# Designing a nanobody against thymidine kinase

This site on thymidine kinase from Alphaproteobacteria poses a problem of mixed chemistry. Its strands expose hydrophobic side chains, while the neighbouring loops and helices carry acidic residues and lysines. A binder has to cover the nonpolar surface without burying charges that have no partner.

Target sequence: MRGSLEVIAGPMFAGKTSALLKKAREFKDEMVLIKPSFDTRYGICEIKTHDGVAAAAFNLSNTDEILASEAIGKAKAVFFDEIQFFTEPYFGGDIVACIKTLMDRGISIVCCGLDMNWKGEAFEIVSKLKAFADCNTMLKSRCAVCNEPAIYSHKRTGQGASIELGAEELYEPRCAKHFPYSPVYEAVNSSQDEEQGDLFDV

Starting nanobody (VHH): DVQLVESGGGLVQPGGSLRLSCAASESISNFLIMAWYRQGPGEQRELVAVISLDGLTGYADSVKGRFTISRDNAKNMVYLLMSNLRPEDTAVYYCNRLGADPWGQGTQVTVSS

Here is the predicted structure of the unmutated complex.
């Protein structure tokens, strides 16, 4: 039977990794958890959440390693953290095609990641996975300005790469009214020609 | 049920080495991930090292470069080679299927001068 795909998406600080880990624990030793490679390249590293939950994950560099792995081939489920990073320069090969192959082998997949970069532009990998996922879960955070539900990851500097590893301190969650690249922000602020306040008012 | 029996612990001086062994009562060839955990006095059990069926390894930051996990699936054995031991490594060490019940009795490692 073909495996299922679930995608858990949302901005930074939405609890995506905690949600992923809670699902992964239900599989106990019948699952494999994968993160993209980082500067320290060990095969398995700890994943920790802000609530203190920790688990082991494999750091893999390309799709060939995934498809050749006996451990992954015998797993009932494979979990991917930070799926938006499964592209150059952090990861080689077509992860979307790889996931489809694993699913055809009867392996269920759960991915989590950012659906948009700090400019509100969709990550292509996440969009492609959502298009054929059996379940899409969208998590929200709280806007740093007004505490309403937030779907955007605002970069305080307003500069730099669309993807930056380990830069959590550079970001905060924002709602549409308080996110400079949001269509709502433009519409609201274009109707207020004389005020020079903060990013949002309504 | 798979029984896991840890051995090889003991008293060792700082900077010393020990090799821990874990004997499984059944084949470990189908266990996707084997792990070593440790539990210090009054502490929670913590993950120390993991090894996948195909030999990928991972380590806690506190032991990287000092500990090496290995497995011999044919012999149903998992090993932890510990070098450059420190007093902070004092703990009961457990072999496990990545947090699955049941747990063995563990093997005590004591690092003191």
């Amino acid at each position: 039977m073909r495996g299922s795909l679930e995608v858990i998406a949302g901005p930074m600080f939405a609890g995506k990794t905690s949600a992923l880990l809670k699902k992964a624990r239900e599989f106990k030793d019948e699952m494999v958890l994968i993160k993209p490679s980082f500067d320290t390249r060990y095969g398995i590293c700890e994943i920790k959440t802000h609530d203190g939950v920790a688990a082991a994950a494999f750091n893999l560099s390309n799709t060939d390693e995934i498809l050749a792995s006996e451990a992954i081939g015998k797993a009932k489920a494979v979990f991917f953290d930070e799926i938006q990073f499964f592209t150059e320069p952090y990861f080689g090969g077509d992860i979307v095609a790889c996931i489809k192959t694993l699913m055809d082998r009867g392996i269920s997949i759960v991915c989590c990641g950012l659906d948009m970069n700090w400019k509100g532009e969709a990550f292509e990998i996440v969009s492609k996975l959502k298009a054929f996922a059996d379940c899409n879960t969208m998590l929200k955070s709280r806007c740093a300005v007004c505490n309403e539900p937030a779907i955007y990851s605002h970069k305080r500097t307003g500069q730099g790469a669309s993807i930056e590893l380990g830069a959590e301190e550079l970001y905060e969650p924002r709602c549409a009214k308080h996110f400079p690249y949001s269509p709502v922000y433009e519409a609201v602020n274009s109707s207020q020609d004389e005020e020079q306040g903060d990013l949002f008012d309504v | 049920d798979v029984q896991l029996v840890e051995s090889g612990g003991g008293l060792v001086q700082p900077g010393g080495s020990l090799r821990l062994s874990c004997a499984a009562s059944e084949s470990i060839s189908n266990f996707l991930i084997m792990a070593w955990y440790r539990q210090g006095p009054g502490e929670q059990r913590e993950l120390v090292a993991v090894i996948s069926l195909d030999g990928l390894t991972g380590y806690a930051d506190s032991v990287k470069g000092r500990f090496t996990i290995s497995r011999d699936n044919a012999k149903n054995m998992v090993y932890l080679l510990m070098s450059n031991l420190r007093p902070e490594d004092t703990a009961v060490y457990y072999c496990n299927r990545l947090g699955a019940d049941p747990w063995g009795q563990g093997t005590q490692v004591t690092v003191s001068s």

All structures and outcomes were computed, and none was tested by experiment. Numbering is sequential along each chain and follows no antibody scheme. Residues belong to the nanobody unless marked as the target's.

In the starting model, L32 of CDR1 lay against target E30, A71, K74 and A75, while I33, S52 and L56 gathered around target F58. D54 of CDR2 hydrogen-bonded to target S69, and R97 of CDR3 formed a salt bridge with target D29. Each variant was made from, and compared with, the best design so far, called the working design.

## L56R

L56R came out ahead in the prediction. Leucine at this CDR2 position had touched only target F58, whereas arginine also reached target I44 and L60. Its long aliphatic stem probably covered more hydrophobic surface while leaving the charged tip exposed. The mutation entered the working design.

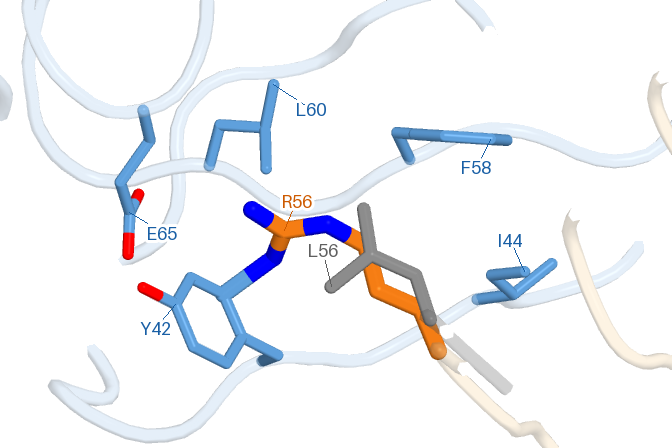
L56R is shown with the old side chain in gray, the new one in orange, and target Y42, I44, F58, L60 and E65 in blue. These views use one predicted model apiece and draw its polar contacts as dashes; only those that persist from model to model count as bonds in the text.

## R56P

With R56P, predicted affinity decreased. Proline met the target loop at Y42 and G43 but gave up target I44, F58 and L60. A new hydrogen bond from D54 to target Y42 apparently did not compensate, and arginine stayed.

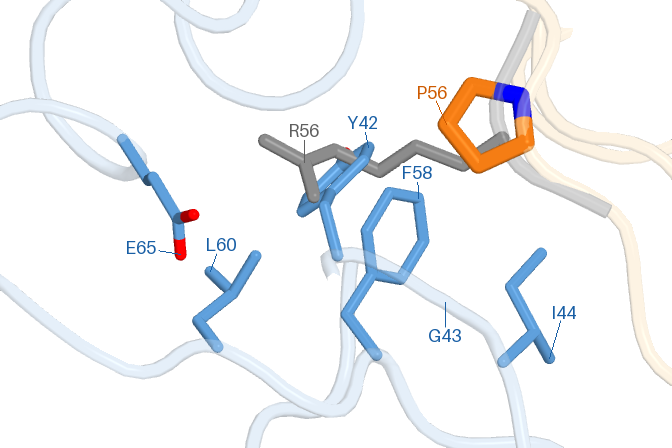
R56P is shown beside target Y42, G43, I44, F58 and L60.

## L32F/D54S

L32F/D54S came out far behind in the prediction and was dropped. L32 had nestled among target E30, M31, A71, K74 and A75, and D54 had hydrogen-bonded to target S69 and the backbone of target E70 and A71. The variant could not be placed reliably, so crowding by phenylalanine and bonds lost with serine both remained possible causes.

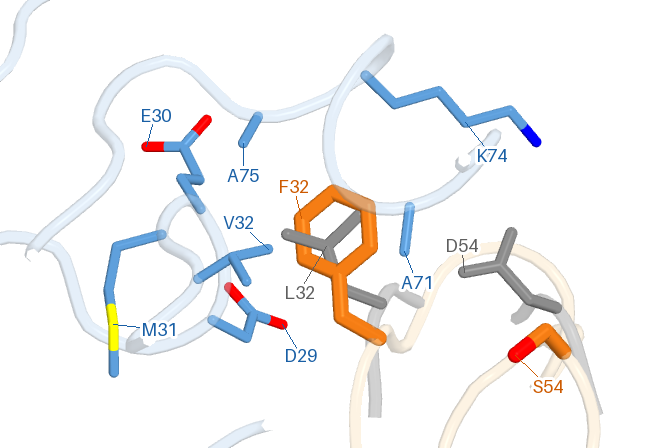
L32F/D54S is shown with target E30, M31, A71, K74 and A75.

## D54N

Predicted affinity was much lower with D54N. The amide removed a negative charge close to target E70, which might have seemed helpful, yet no dependable binding mode emerged. The carboxylate probably mattered more as an acceptor for target S69 and the adjacent backbone at the start of a helix. D54 was retained.

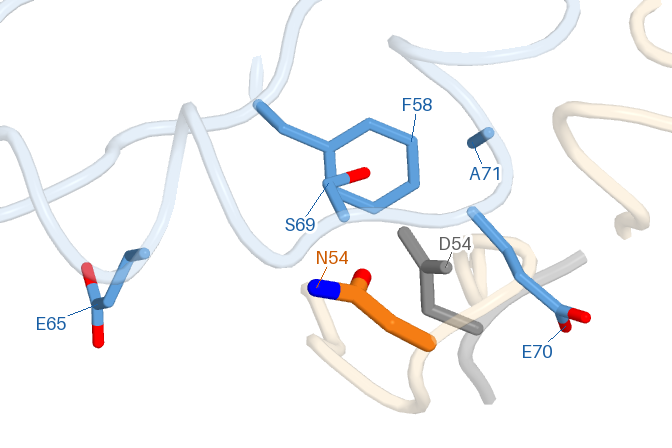
D54N is shown near target S69, E70 and A71.

## T57I/Y59F

The modelled interface improved with T57I/Y59F. T57 had only grazed target G43 and I44, and Y59 had lacked a stable partner. Both new CDR2 side chains rested against target Y42, and the backbone of I57 hydrogen-bonded to that of target G43 and I44. Nonpolar contact may have steadied this pairing, though neither mutation could be credited alone. Both were carried forward.

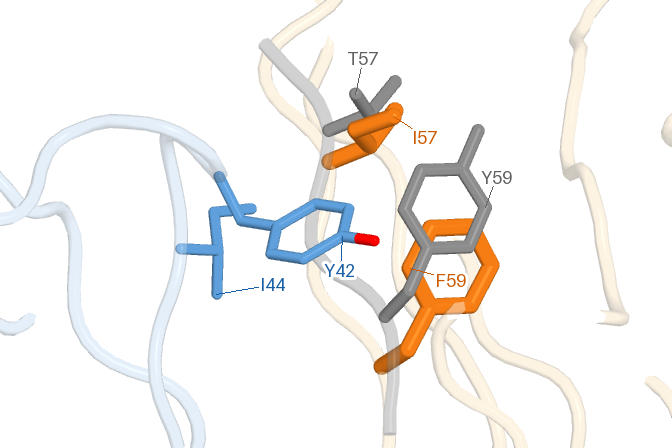
T57I/Y59F is shown alongside target Y42 and I44.

## L32R/R56E

L32R/R56E lowered predicted affinity sharply. The nonpolar contacts of L32 and the reach of R56 across target G43, I44, F58 and L60 gave way to an uncertain placement. Burying a charge near target K74 could have been costly, as could bringing glutamate to an acidic site. Neither mutation was kept.

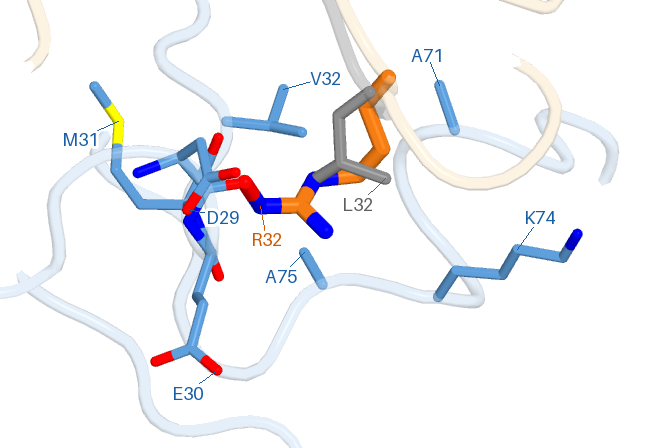
L32R is shown among target E30, M31, A71, K74 and A75.

## V50I/L53F

The modelled interface deteriorated greatly with V50I/L53F, and the pair was discarded. In CDR2, position 50 still touched target I44 and A56, but F53 lost leucine's contact with target A71. The hydrogen bond from N30 to target K74 also disappeared, as did the close fit of D54 against target S69. Extra bulk at either position may have displaced these neighbours.

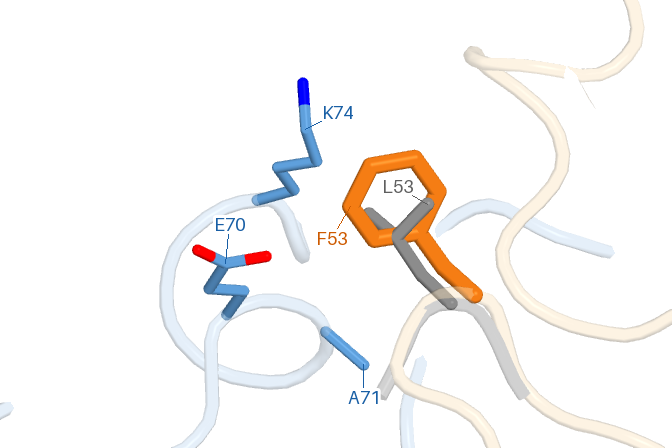
L53F is shown against target E70, A71 and K74.

## I57T/L98Y

I57T/L98Y left predicted affinity about the same. Threonine kept the backbone pairing but lost target Y42. In CDR3, where L98 had only brushed the surface, tyrosine lay against target A55 and A56 and hydrogen-bonded to the latter's backbone. Gains and losses may have cancelled, and the working design was unchanged.

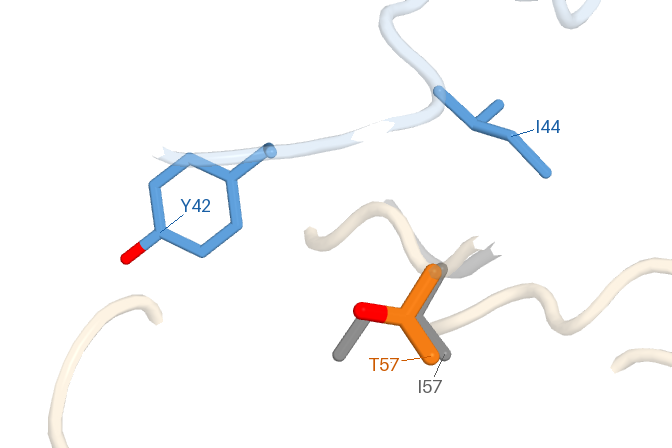
I57T is shown next to target Y42 and I44.

## L32I/I57M

L32I/I57M came out roughly level in the prediction and was not adopted. I32 kept leucine's partners except target M31, while M57 lost target Y42 but preserved the backbone hydrogen bonds. Both positions appeared to tolerate these hydrophobic replacements.

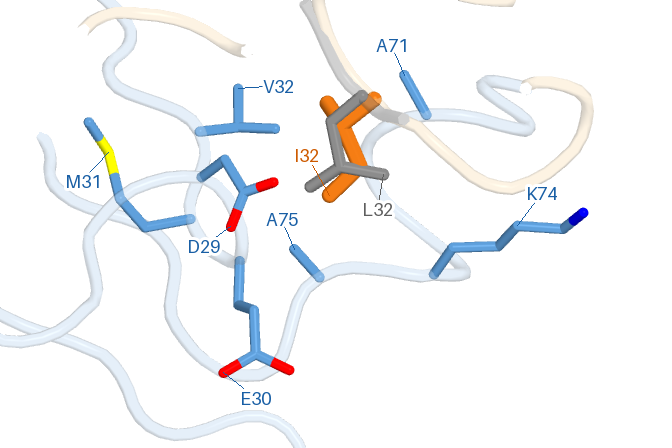
L32I is shown with target E30, M31, A71, K74 and A75.

## S52W/F59K

With S52W/F59K, predicted affinity decreased steeply. S52 had sat against target F58 and F59 against target Y42, but the variant had no trustworthy docked structure. Tryptophan may have been too large for the space, or lysine a poor substitute for a nonpolar ring. The pair was set aside.

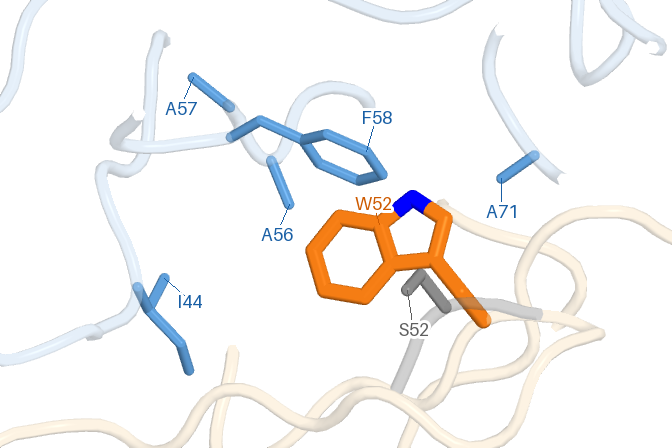
S52W is shown near target I44, A56, F58 and A71.

## R56S

R56S fell far behind in the prediction. The nanobody's position became uncertain, leaving no new contacts to interpret. Serine was presumably too short to span target G43, I44, F58 and L60 as arginine had, and R56 remained.

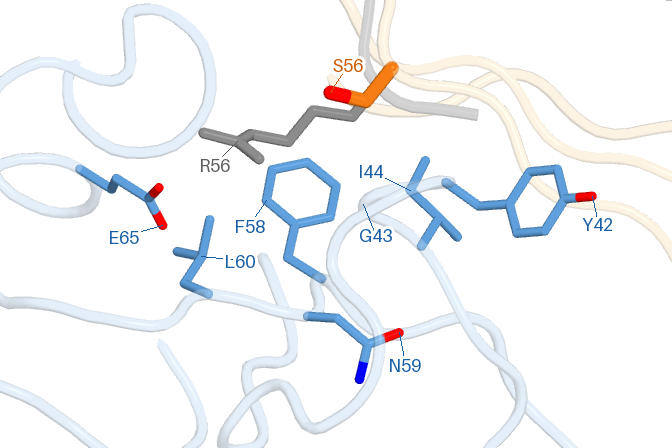
R56S is shown with target G43, I44, F58, L60 and E65.

## G99N/D101S

Predicted affinity increased with G99N/D101S. Neither CDR3 position had made a lasting contact before. N99 now touched target K28, while S101 stayed unengaged and V50 lost target A56. The new contact may have helped, as may removing a negative charge from a loop facing target D29. Both mutations joined the working design.

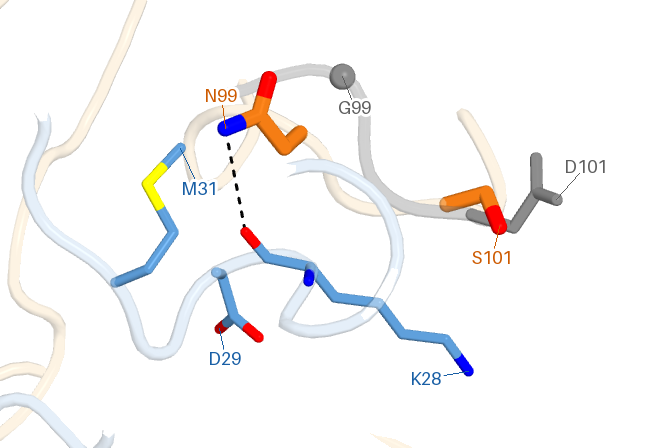
G99N/D101S is shown beside target K28, D29 and M31.

## F59M

F59M made little difference to the modelled interface. Methionine leaned on target Y42 as phenylalanine had, suggesting that this contact did not require an aromatic ring. The working design kept F59.

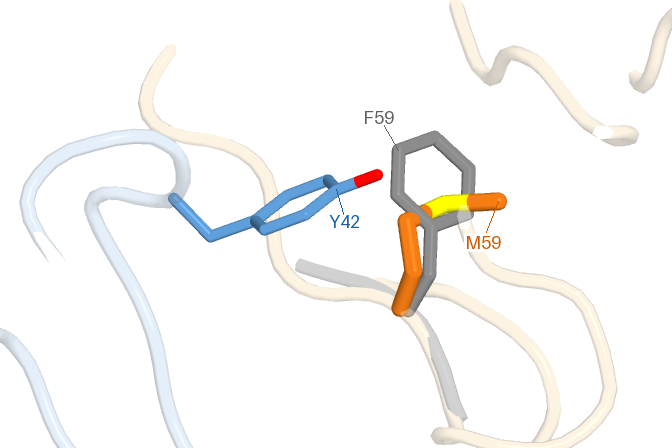
F59M is shown next to target Y42.

## R56I

R56I gave a far lower predicted affinity and was rejected. Isoleucine kept target G43, I44 and F58 and added target Y42, but fell short of target L60. Meanwhile F59 lost target Y42, I57 its backbone bond to target G43, and N30 its bond to target K74. A short, branched side chain seemed to disturb the surrounding fit despite being hydrophobic.

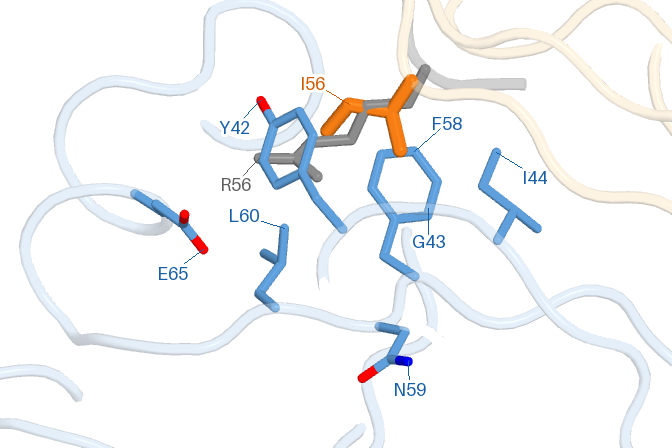
R56I is shown among target Y42, G43, I44, F58 and L60.

## L32I/G55L

Predicted affinity was essentially unchanged by L32I/G55L. Isoleucine again gave up target M31, and leucine at CDR2 position 55, like glycine, found no regular partner. L53 lost target E70 at no evident net cost. The variant was not taken forward.

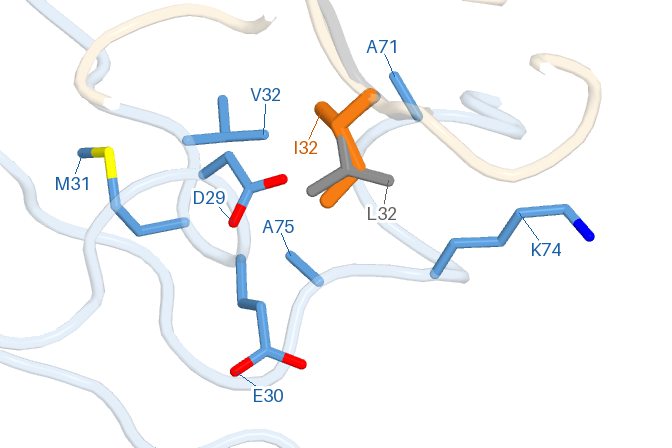
L32I is shown near target E30, M31, A71, K74 and A75.

## I33S/G55L

I33S/G55L came out ahead in the prediction and became the working design. Serine only skimmed target F58, where isoleucine had made firm contact, and L55 stayed clear of the target. Elsewhere, L98 settled against target A56. The contacts did not clearly explain the gain, although a smaller residue at 33 may have let the neighbours fit better.

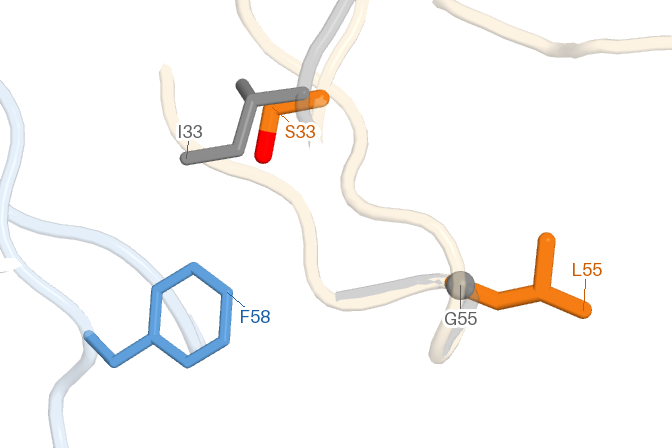
I33S/G55L is shown with target F58.

## R56N/F59Y

With R56N/F59Y, the modelled interface deteriorated severely. In the working design, R56 had supplemented its packing with a hydrogen bond to the backbone of target N59 and a salt bridge to target E65. N56 held none of these contacts, and the nanobody's Y59 left target Y42 and only grazed target I44. The nanobody shifted, losing the backbone pairing of I57 and the contact of N99 with target K28. Earlier variants made the loss of arginine a plausible cause, though tyrosine may have contributed. Neither mutation was kept.

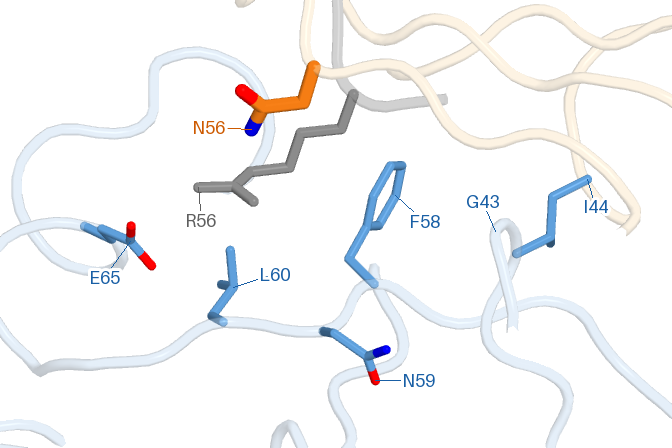
R56N is shown with target I44, F58, N59, L60 and E65.

## The resulting design

The best design overall carried I33S/G55L/L56R/T57I/Y59F/G99N/D101S. It came out far ahead of the starting nanobody in the prediction, and its interface was modelled with confidence.

Final sequence: DVQLVESGGGLVQPGGSLRLSCAASESISNFLSMAWYRQGPGEQRELVAVISLDLRIGFADSVKGRFTISRDNAKNMVYLLMSNLRPEDTAVYYCNRLNASPWGQGTQVTVSS

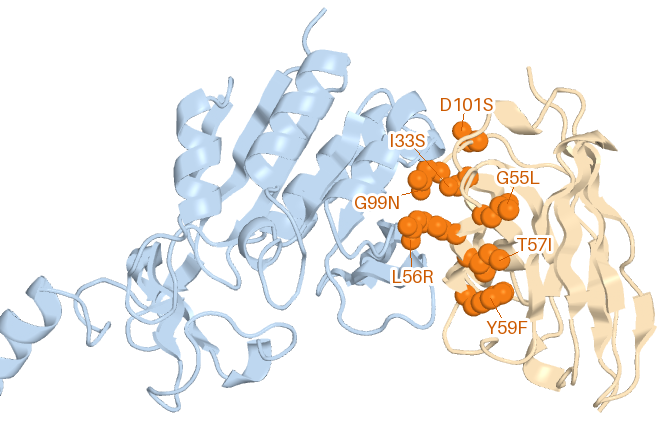
The whole final complex is shown with the target in pale blue, the nanobody in pale orange, and side chains that differ from the start as orange spheres.

## What this target wants from a binder

The predictions favored an interface centred on CDR2. Position 56 called for arginine, whose stem could cover target I44, F58 and L60 while its tip reached target E65. Position 54 called for aspartate, hydrogen-bonded to target S69 and the adjoining helix backbone. Every variant that replaced either residue fell behind, even with a change as modest as D54N.

The target's Y42 loop was more permissive. Backbone pairing at position 57 survived with isoleucine, methionine or threonine, and either phenylalanine or methionine at 59 supplied a nonpolar partner for target Y42. Near target A71 and K74, the predictions favored aliphatic side chains, with leucine or isoleucine at 32 and leucine at 53. In CDR3, R97 paired with target D29 but was never varied. N99 with S101, and S33 with L55, were favored as pairs.

The predictions argued against shortening residue 56 or neutralizing residue 54. They also cautioned against aromatic bulk at 32, 52 or 53 and positive charge at 32 or 59, although that evidence came only from paired mutations.